Designing a minibinder for a Geobacteraceae helix-hairpin-helix protein

A helical surface that mixes greasy side chains with charged ones sets a binder two tasks at once. It has to cover the nonpolar patches, and it has to leave nearby polar groups either water or a partner. The target here, a helix-hairpin-helix domain-containing protein from Geobacteraceae, presented just such a site.

Target sequence: MSNTLKELQQIKGIGEILAMRLCEAGIDSFAAITKAGESGLKAIKGINPRAIQSILAQAGALAKNAAADKSERVALIKERSLALRTAIQNIAESARQRLAEQLQGKPGQKLALTLVRLVDTLDKVEGVAHKRLKRAGKALTKAERRLEVLTDAGHKDLRKGLKKARKSLRRALA

Starting binder: MKELKEIIKYIKRLGGAFAEDLLLSLIKSAKSSEEKKYIIRAFEESLGDNEEFKKKFLKALKEN

Co-folded model of the target and the binder:
């Protein structure tokens, strides 16, 4: 039984057979039930007309709760994204303090390009979080792990690690 | 010119002492007056109110 069928059955008045018929008609979420309305539900074979208003009320409440839960999870992604920007900034300043001679001229400019491209990619991951919540979360987790070891990294390992972190973030955008 | 715009994006978004080092590096290595104008504008918009850095930047600009 799919997660969708199981979720629809949370509504009192929707059993397994009715849940399957709703999905076959393209009514596969609480929001879709509310959008279908009384007339859309009346068209579903086997539906109890007396239960339609109760089904709509339950679907409306459940859709509201699901939207609130998603909004909260997107906000957490944005909070994690902010923390990663701070970590990237700290990595850049640590590198400047530790590696000053090595970063003179072109090498410093190349590090800056790597850093800004990482931040840009992070912005894009944050921007798609509302529609790719699971992918964004996984990408942030991988990037967080890769950045943890870079505060004290030498120049070669630093640039490699930053590029790998960016690559991990880009997987959310594929 | 594209990479220059990206490096300047770092300066505007992240700032800090590394950003100051980058602006100095950029103006010392600038090859065209178009690049110099873009770098000067970035300095003015981001770090122009820092008097100690302003002295360093203007010295580097004069020497290029």
């Amino acid at each position: 039984m799919s997660n969708t069928l199981k979720e629809l059955q949370q509504i009192k008045g929707i059993g397994e057979i009715l849940a399957m018929r709703l999905c076959e008609a393209g009514i596969d979420s609480f929001a879709a039930i509310t959008k279908a309305g009384e007339s859309g539900l009346k068209a579903i074979k086997g539906i109890n007309p007396r239960a339609i208003q109760s089904i709509l009320a339950q679907a409306g409440a459940l859709a509201k709760n699901a939207a609130a839960d998603k909004s909260e999870r997107v906000a957490l992604i944005k909070e994690r994204s902010l923390a990663l920007r701070t970590a990237i900034q700290n990595i850049a300043e640590s590198a400047r303090q530790r590696l000053a001679e090595q970063l003179q001229g072109k090498p410093g400019q190349k590090l800056a390009l790597t850093l800004v491209r990482l931040v840009d990619t992070l912005d894009k991951v944050e921007g798609v979080a509302h529609k790719r919540l699971k992918r964004a979360g996984k990408a942030l987790t991988k990037a967080e792990r890769r950045l943890e070891v870079l505060t004290d990294a030498g120049h070669k390992d630093l640039r490699k690690g930053l590029k790998k972190a960016r690559k991990s973030l880009r997987r959310a955008l594929a | 010119m594209k990479e220059l715009k990206e490096i300047i994006k770092y300066i505007k978004r992240l700032g800090g002492a590394f950003a100051e080092d980058l602006l100095l590096s950029l103006i010392k290595s600038a090859k065209s007056s178009e690049e110099k104008k873009y770098i000067i504008r970035a300095f003015e918009e981001s770090l122009g109110d820092n008097e100690e850095f302003k002295k360093k930047f203007l010295k580097a600009l004069k020497e290029n």

Every structure and binding outcome below was computed, not measured. The binder had 64 residues, so all higher numbers belong to the target. In each round, a script made one or two swaps in the working design, meaning the best binder so far.

Round 1 tried L14Q in the loop between the binder's first two helices, where the leucine's backbone hydrogen-bonded to Q89. The predicted interaction was greatly weakened. Glutamine only grazed D123, the binder shifted, and K9 lost its salt bridge to D120. A polar amide probably suited this spot poorly.

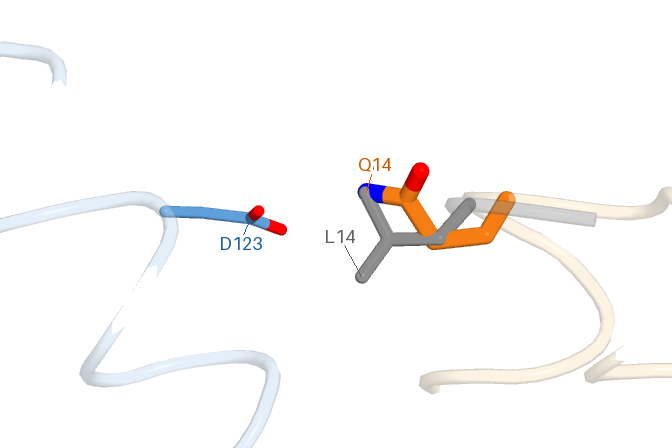
L14Q near D123, with the old binder overlaid on the new pose, the old side chain gray, the new one orange and the target blue. The close-ups each come from a single predicted structure, whose polar contacts are dashed; a bond that most other predictions lack is treated as absent in the text.

Round 2 paired I7K with A17G. I7 lay against Q109 and L113, while A17 touched R96 and hydrogen-bonded to E93 through its backbone. The variant was expected to bind far less well than the working design, and no reliable bound structure emerged. Either a buried charge or a helix loosened by glycine could have been responsible.

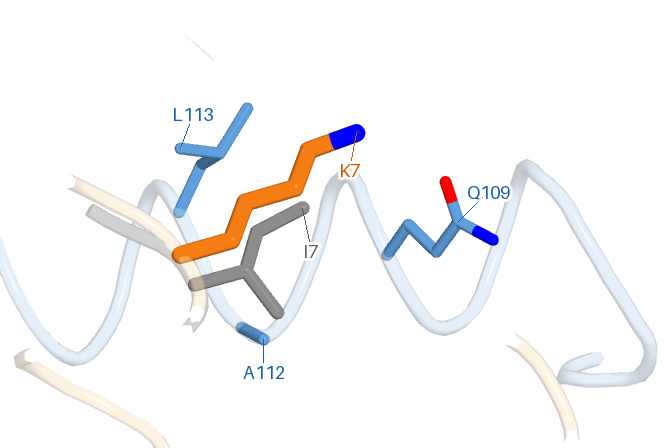
I7K overlaid on the earlier pose, with Q109, A112 and L113.

Round 3 tried L14F, again replacing the leucine bonded to Q89. This raised predicted affinity, and the variant became the working design. Phenylalanine kept the backbone bond and settled against Q89 and V119, though R13 lost its salt bridge to D120. The larger ring probably covered nonpolar surface that leucine had missed.

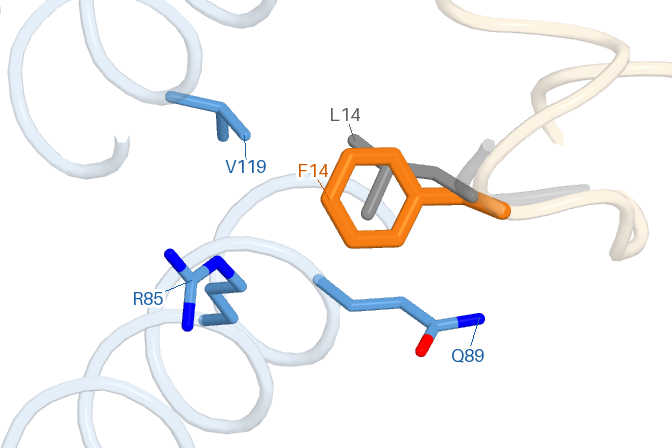
L14F with R85, Q89 and V119.

Round 4 combined A17M, at the alanine beside E93 and R96, with L26F, at a leucine resting on Q109. The modelled interaction was much weaker, and the binder could not be placed with confidence. Both swaps added bulk, so crowding was a possible cause.

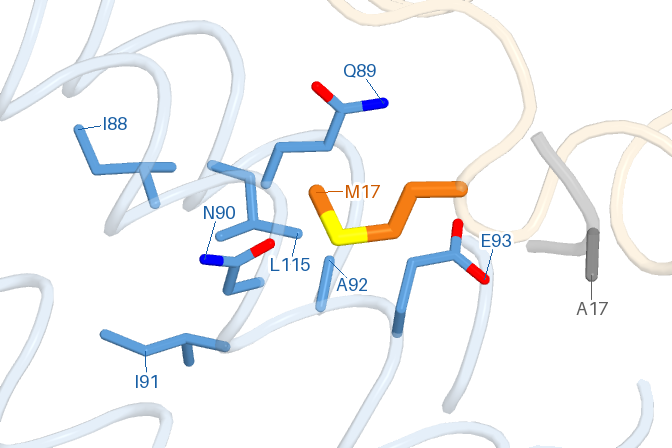
A17M overlaid on the earlier pose, near Q89, A92 and E93.

Round 5 made I7V and L22K. Both old residues touched Q109 and A112, and I7 also reached L113. Binding was expected to fall far short of the working design's. There was no trustworthy pose to inspect, but shrinking one nonpolar residue and charging its neighbour may have spoiled their shared patch.

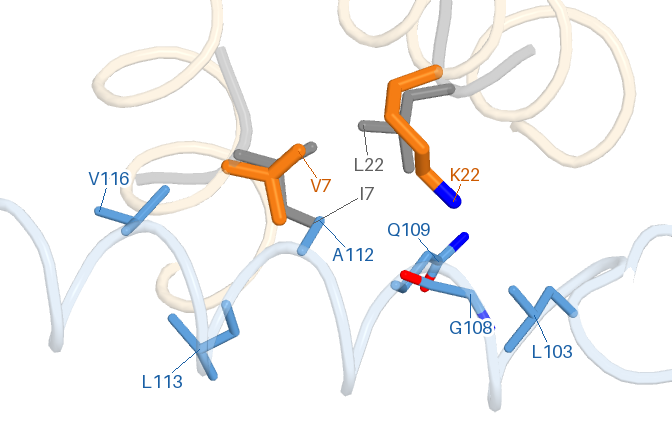
I7V and L22K near Q109, A112 and L113.

Round 6 joined F14Y, at the ring against Q89 and V119, to D21L, at an aspartate salt-bridged to R96. Predicted affinity dropped sharply. In a shifted pose, tyrosine touched V119 and hydrogen-bonded to D123, while leucine met E93. The new hydroxyl, the missing charge or both may have pulled the binder out of register.

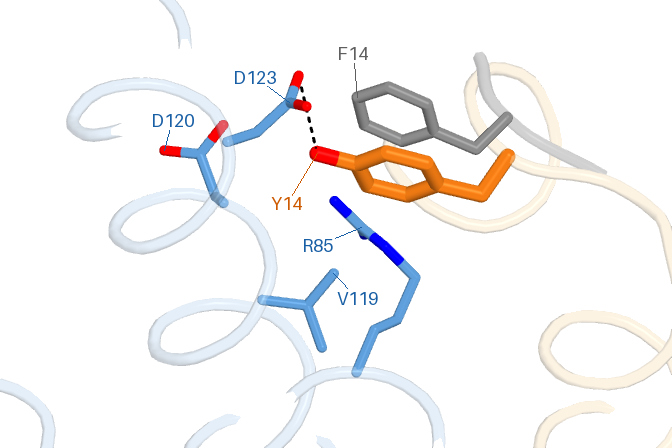
F14Y near V119 and D123, with the old binder overlaid on the new pose.

Round 7 tested K9R, at a lysine that leaned on V116 and formed a salt bridge with D120. The computed interaction was roughly preserved, and the working design kept lysine. Arginine held the bridge but left V116, suggesting that this nonpolar contact contributed little.

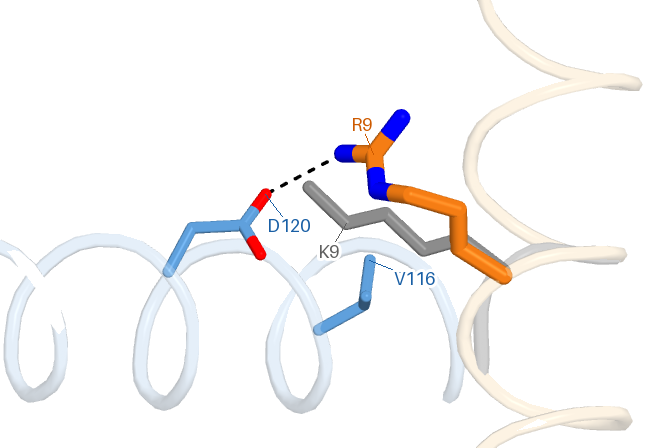
K9R with V116 and D120.

Round 8 made F14N, replacing the ring that covered Q89 and V119. The variant was expected to trail the working design by a wide margin. Asparagine found no lasting partner, the binder moved, and K9 parted from V116 and D120. As with glutamine, an amide apparently could not stand in for a hydrophobic side chain.

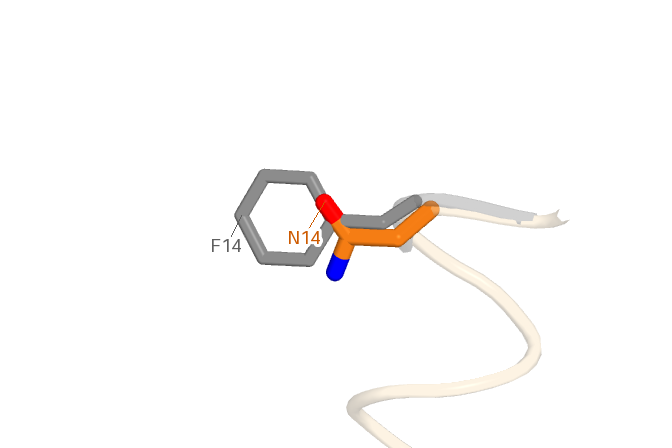
F14N, with the old binder overlaid on the new pose.

Round 9 tried I40V in the binder's third helix, at a residue with no persistent target contact. Predicted affinity stayed about the same, and the swap was not kept. Valine also stayed clear of the target, which probably explained the indifference.

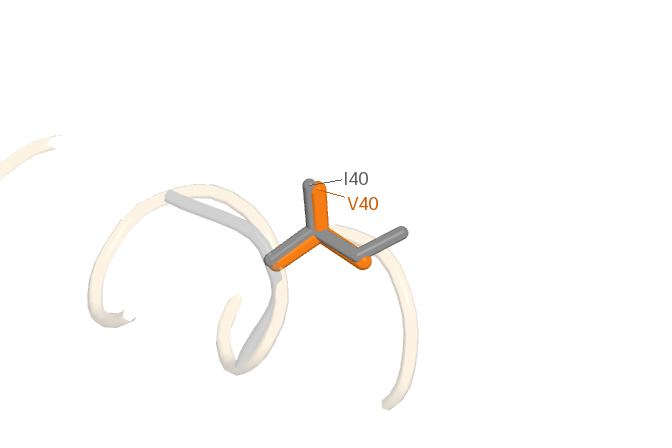
I40V, with no target residue close enough to draw.

Round 10 combined E3Q and L26D, whose original residues touched L113 and Q109 respectively. The predicted interaction was severely weakened, with no dependable bound arrangement. Aspartate is a poor substitute for leucine in both packing and helix formation, though removing E3's charge may also have mattered.

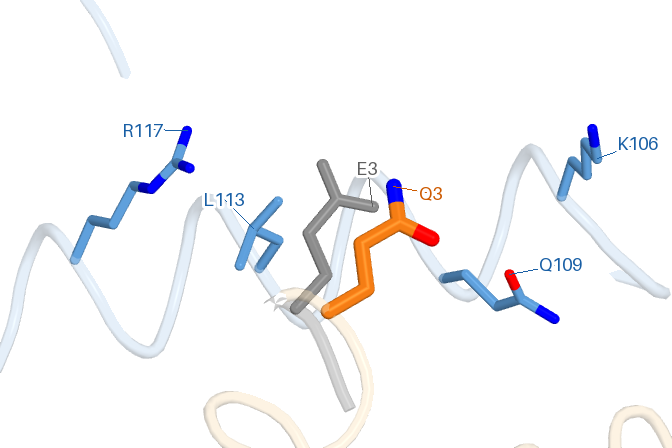
E3Q with K106, Q109, L113 and R117.

Round 11 paired A17Q, beside E93 and R96, with L26T, beside Q109. The variant was expected to bind much more weakly than the working design. Glutamine retained alanine's contacts, but threonine lost hold of Q109, as did the hydrogen bond from S25. That pointed toward position 26, although neither swap was tested alone.

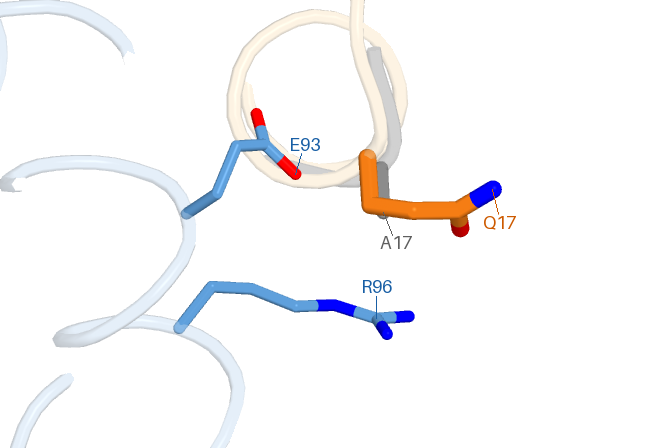
A17Q with E93 and R96.

Round 12 made E3R and I7V. Both old residues rested on L113, with I7 also meeting Q109 and A112. The pair lowered predicted affinity. Both replacements still touched L113, but valine no longer reached A112, and Y10 moved from V116 toward A92 and A112. Looser packing or added positive charge near the target's basic residues could have been the cost.

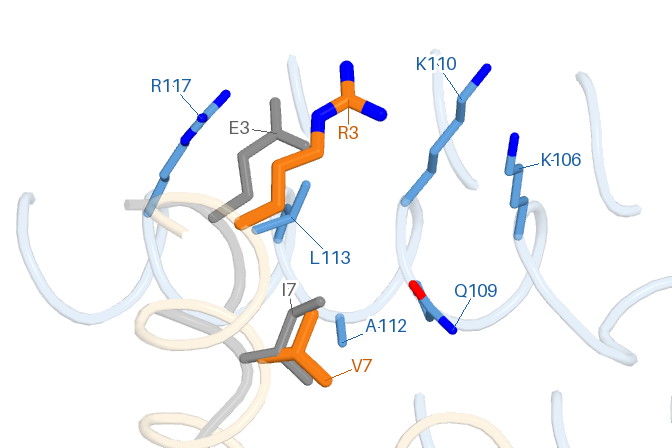
E3R and I7V near K106, Q109, A112, L113 and R117.

Round 13 brought together G15T, at a loop glycine that brushed E93, and L22Y, at the leucine against Q109 and A112. The modelled interaction was far weaker, and the binder's placement was uncertain. Tyrosine may have been too large, or threonine may have strained the loop.

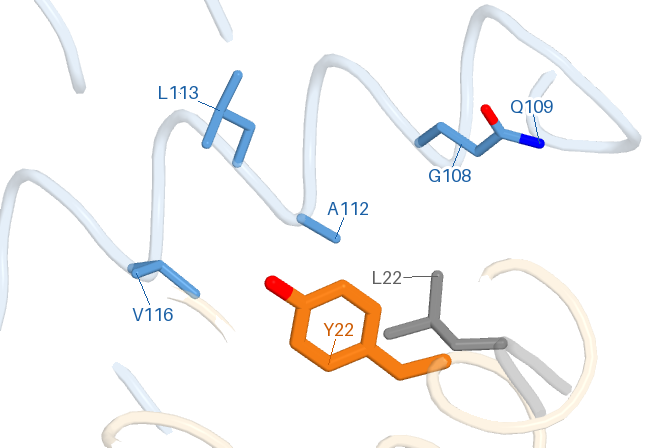
L22Y near G108, Q109 and A112.

Round 14 tried Y10E and D21E. Y10 lay across L115 and V116, and D21 paired with R96. Expected binding fell far below the working design's, without a convincing pose. Putting a charge against nonpolar residues was a plausible cause, but the longer acid at 21 could not be ruled out.

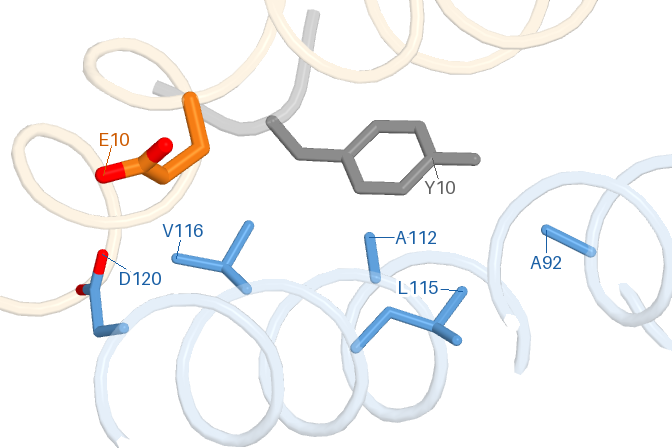
Y10E near L115, V116 and D120.

Round 15 changed only the aspartate bridged to R96, with D21Y. This greatly reduced predicted affinity. Tyrosine still lay against R96 but could form no salt bridge, and L22 lost touch with Q109. Packing alone apparently did not make up for the charge pair.

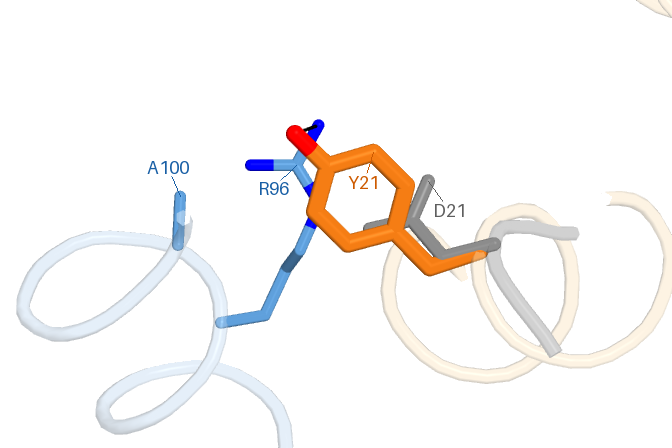
D21Y with R96 and A100.

Round 16 tested Y10H, at the tyrosine covering L115 and V116. The computed interaction was weakened. Histidine kept V116 and gained a hydrogen bond to D120 but gave up L115, while I7 slipped off Q109 and A112. The new polar bond seemed to be worth less than the lost packing.

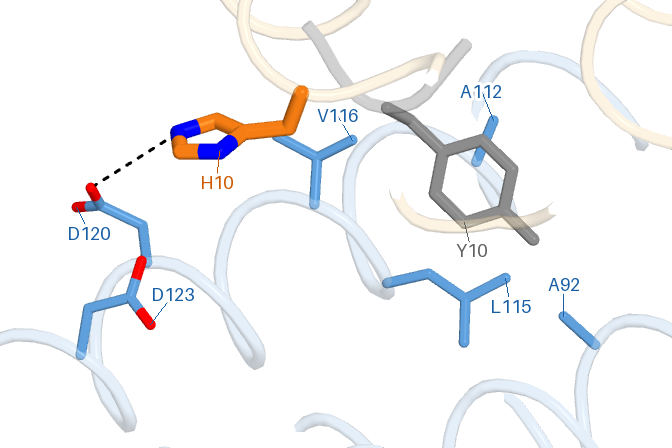
Y10H near L115, V116 and D120.

Round 17 combined G15P and S29D, at residues that only skimmed E93 and Q109 respectively. The variant was expected to surpass the working design in binding, and both swaps were carried forward. Aspartate formed a salt bridge with K106 and a hydrogen bond with Q109. Proline just brushed Q89, and F14 lost its backbone bond there. The gain may have come from the new polar contacts, a stiffer loop or both.

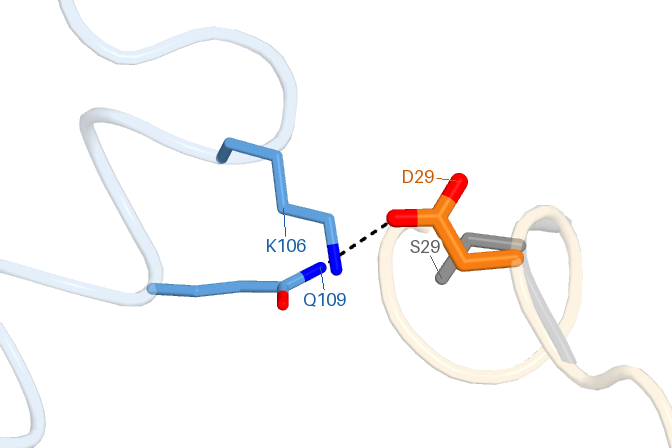
S29D with K106 and Q109.

Round 18 repeated K9R in the new working design, where lysine still met V116 and D120. Predicted affinity was essentially unchanged, and lysine stayed. Arginine again kept only the D120 salt bridge, suggesting that either positive residue could serve.

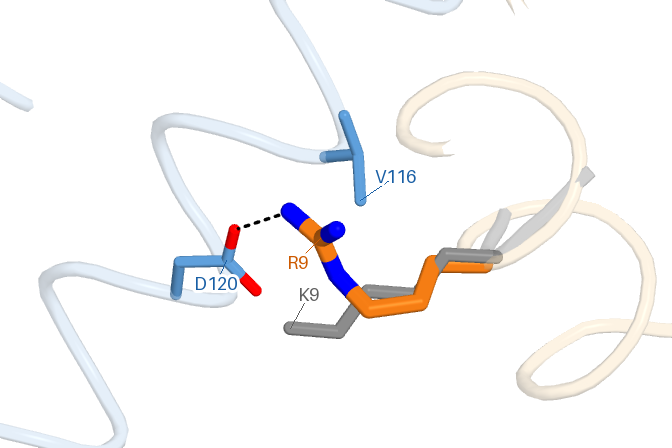
K9R beside V116 and D120.

Round 19 made F18L and L26E. F18 nestled among R96, G108, L111, A112 and L115, with its backbone bonded to E93, and L26 rested on Q109. The predicted interaction was greatly weakened, leaving no reliable pose. Leucine may have underfilled the ring's space, or glutamate may have disrupted the packing at Q109.

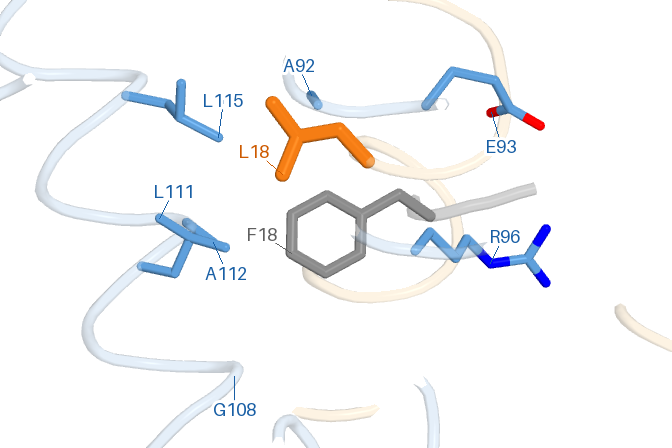
F18L near R96, G108, L111, A112 and L115.

The best design overall came from round 17. It carried L14F, G15P and S29D, had a confidently modelled interface, and was predicted to bind far better than the starting binder.

Final sequence: MKELKEIIKYIKRFPGAFAEDLLLSLIKDAKSSEEKKYIIRAFEESLGDNEEFKKKFLKALKEN

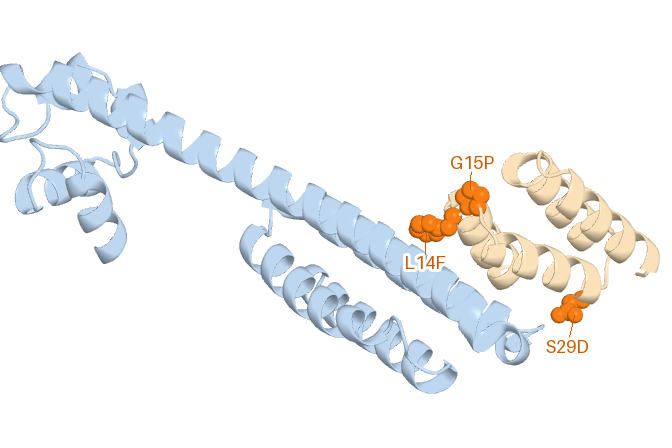
The final complex, with the target pale blue, the binder pale orange and the side chains changed by L14F, G15P and S29D as orange spheres.

For this target, the predictions favored a hydrophobic centre edged with matching charges. The clearest preference was for phenylalanine at binder position 14, against Q89 and V119. Around it, the best design kept aromatic rings at 10 and 18, both reaching L115, aliphatic side chains at 7, 22 and 26 around Q109, and alanine at 17. Apart from positions 10 and 14, the support for these choices came from paired swaps and was less certain.

At the edges, the predictions favored aspartate at 21 facing R96, and aspartate at 29 facing K106 together with proline at 15. They accepted either lysine or arginine at 9 opposite D120. They argued against amides at 14, histidine at 10 and giving up the salt bridge to R96, and more tentatively against placing charges at 7, 10, 22 or 26.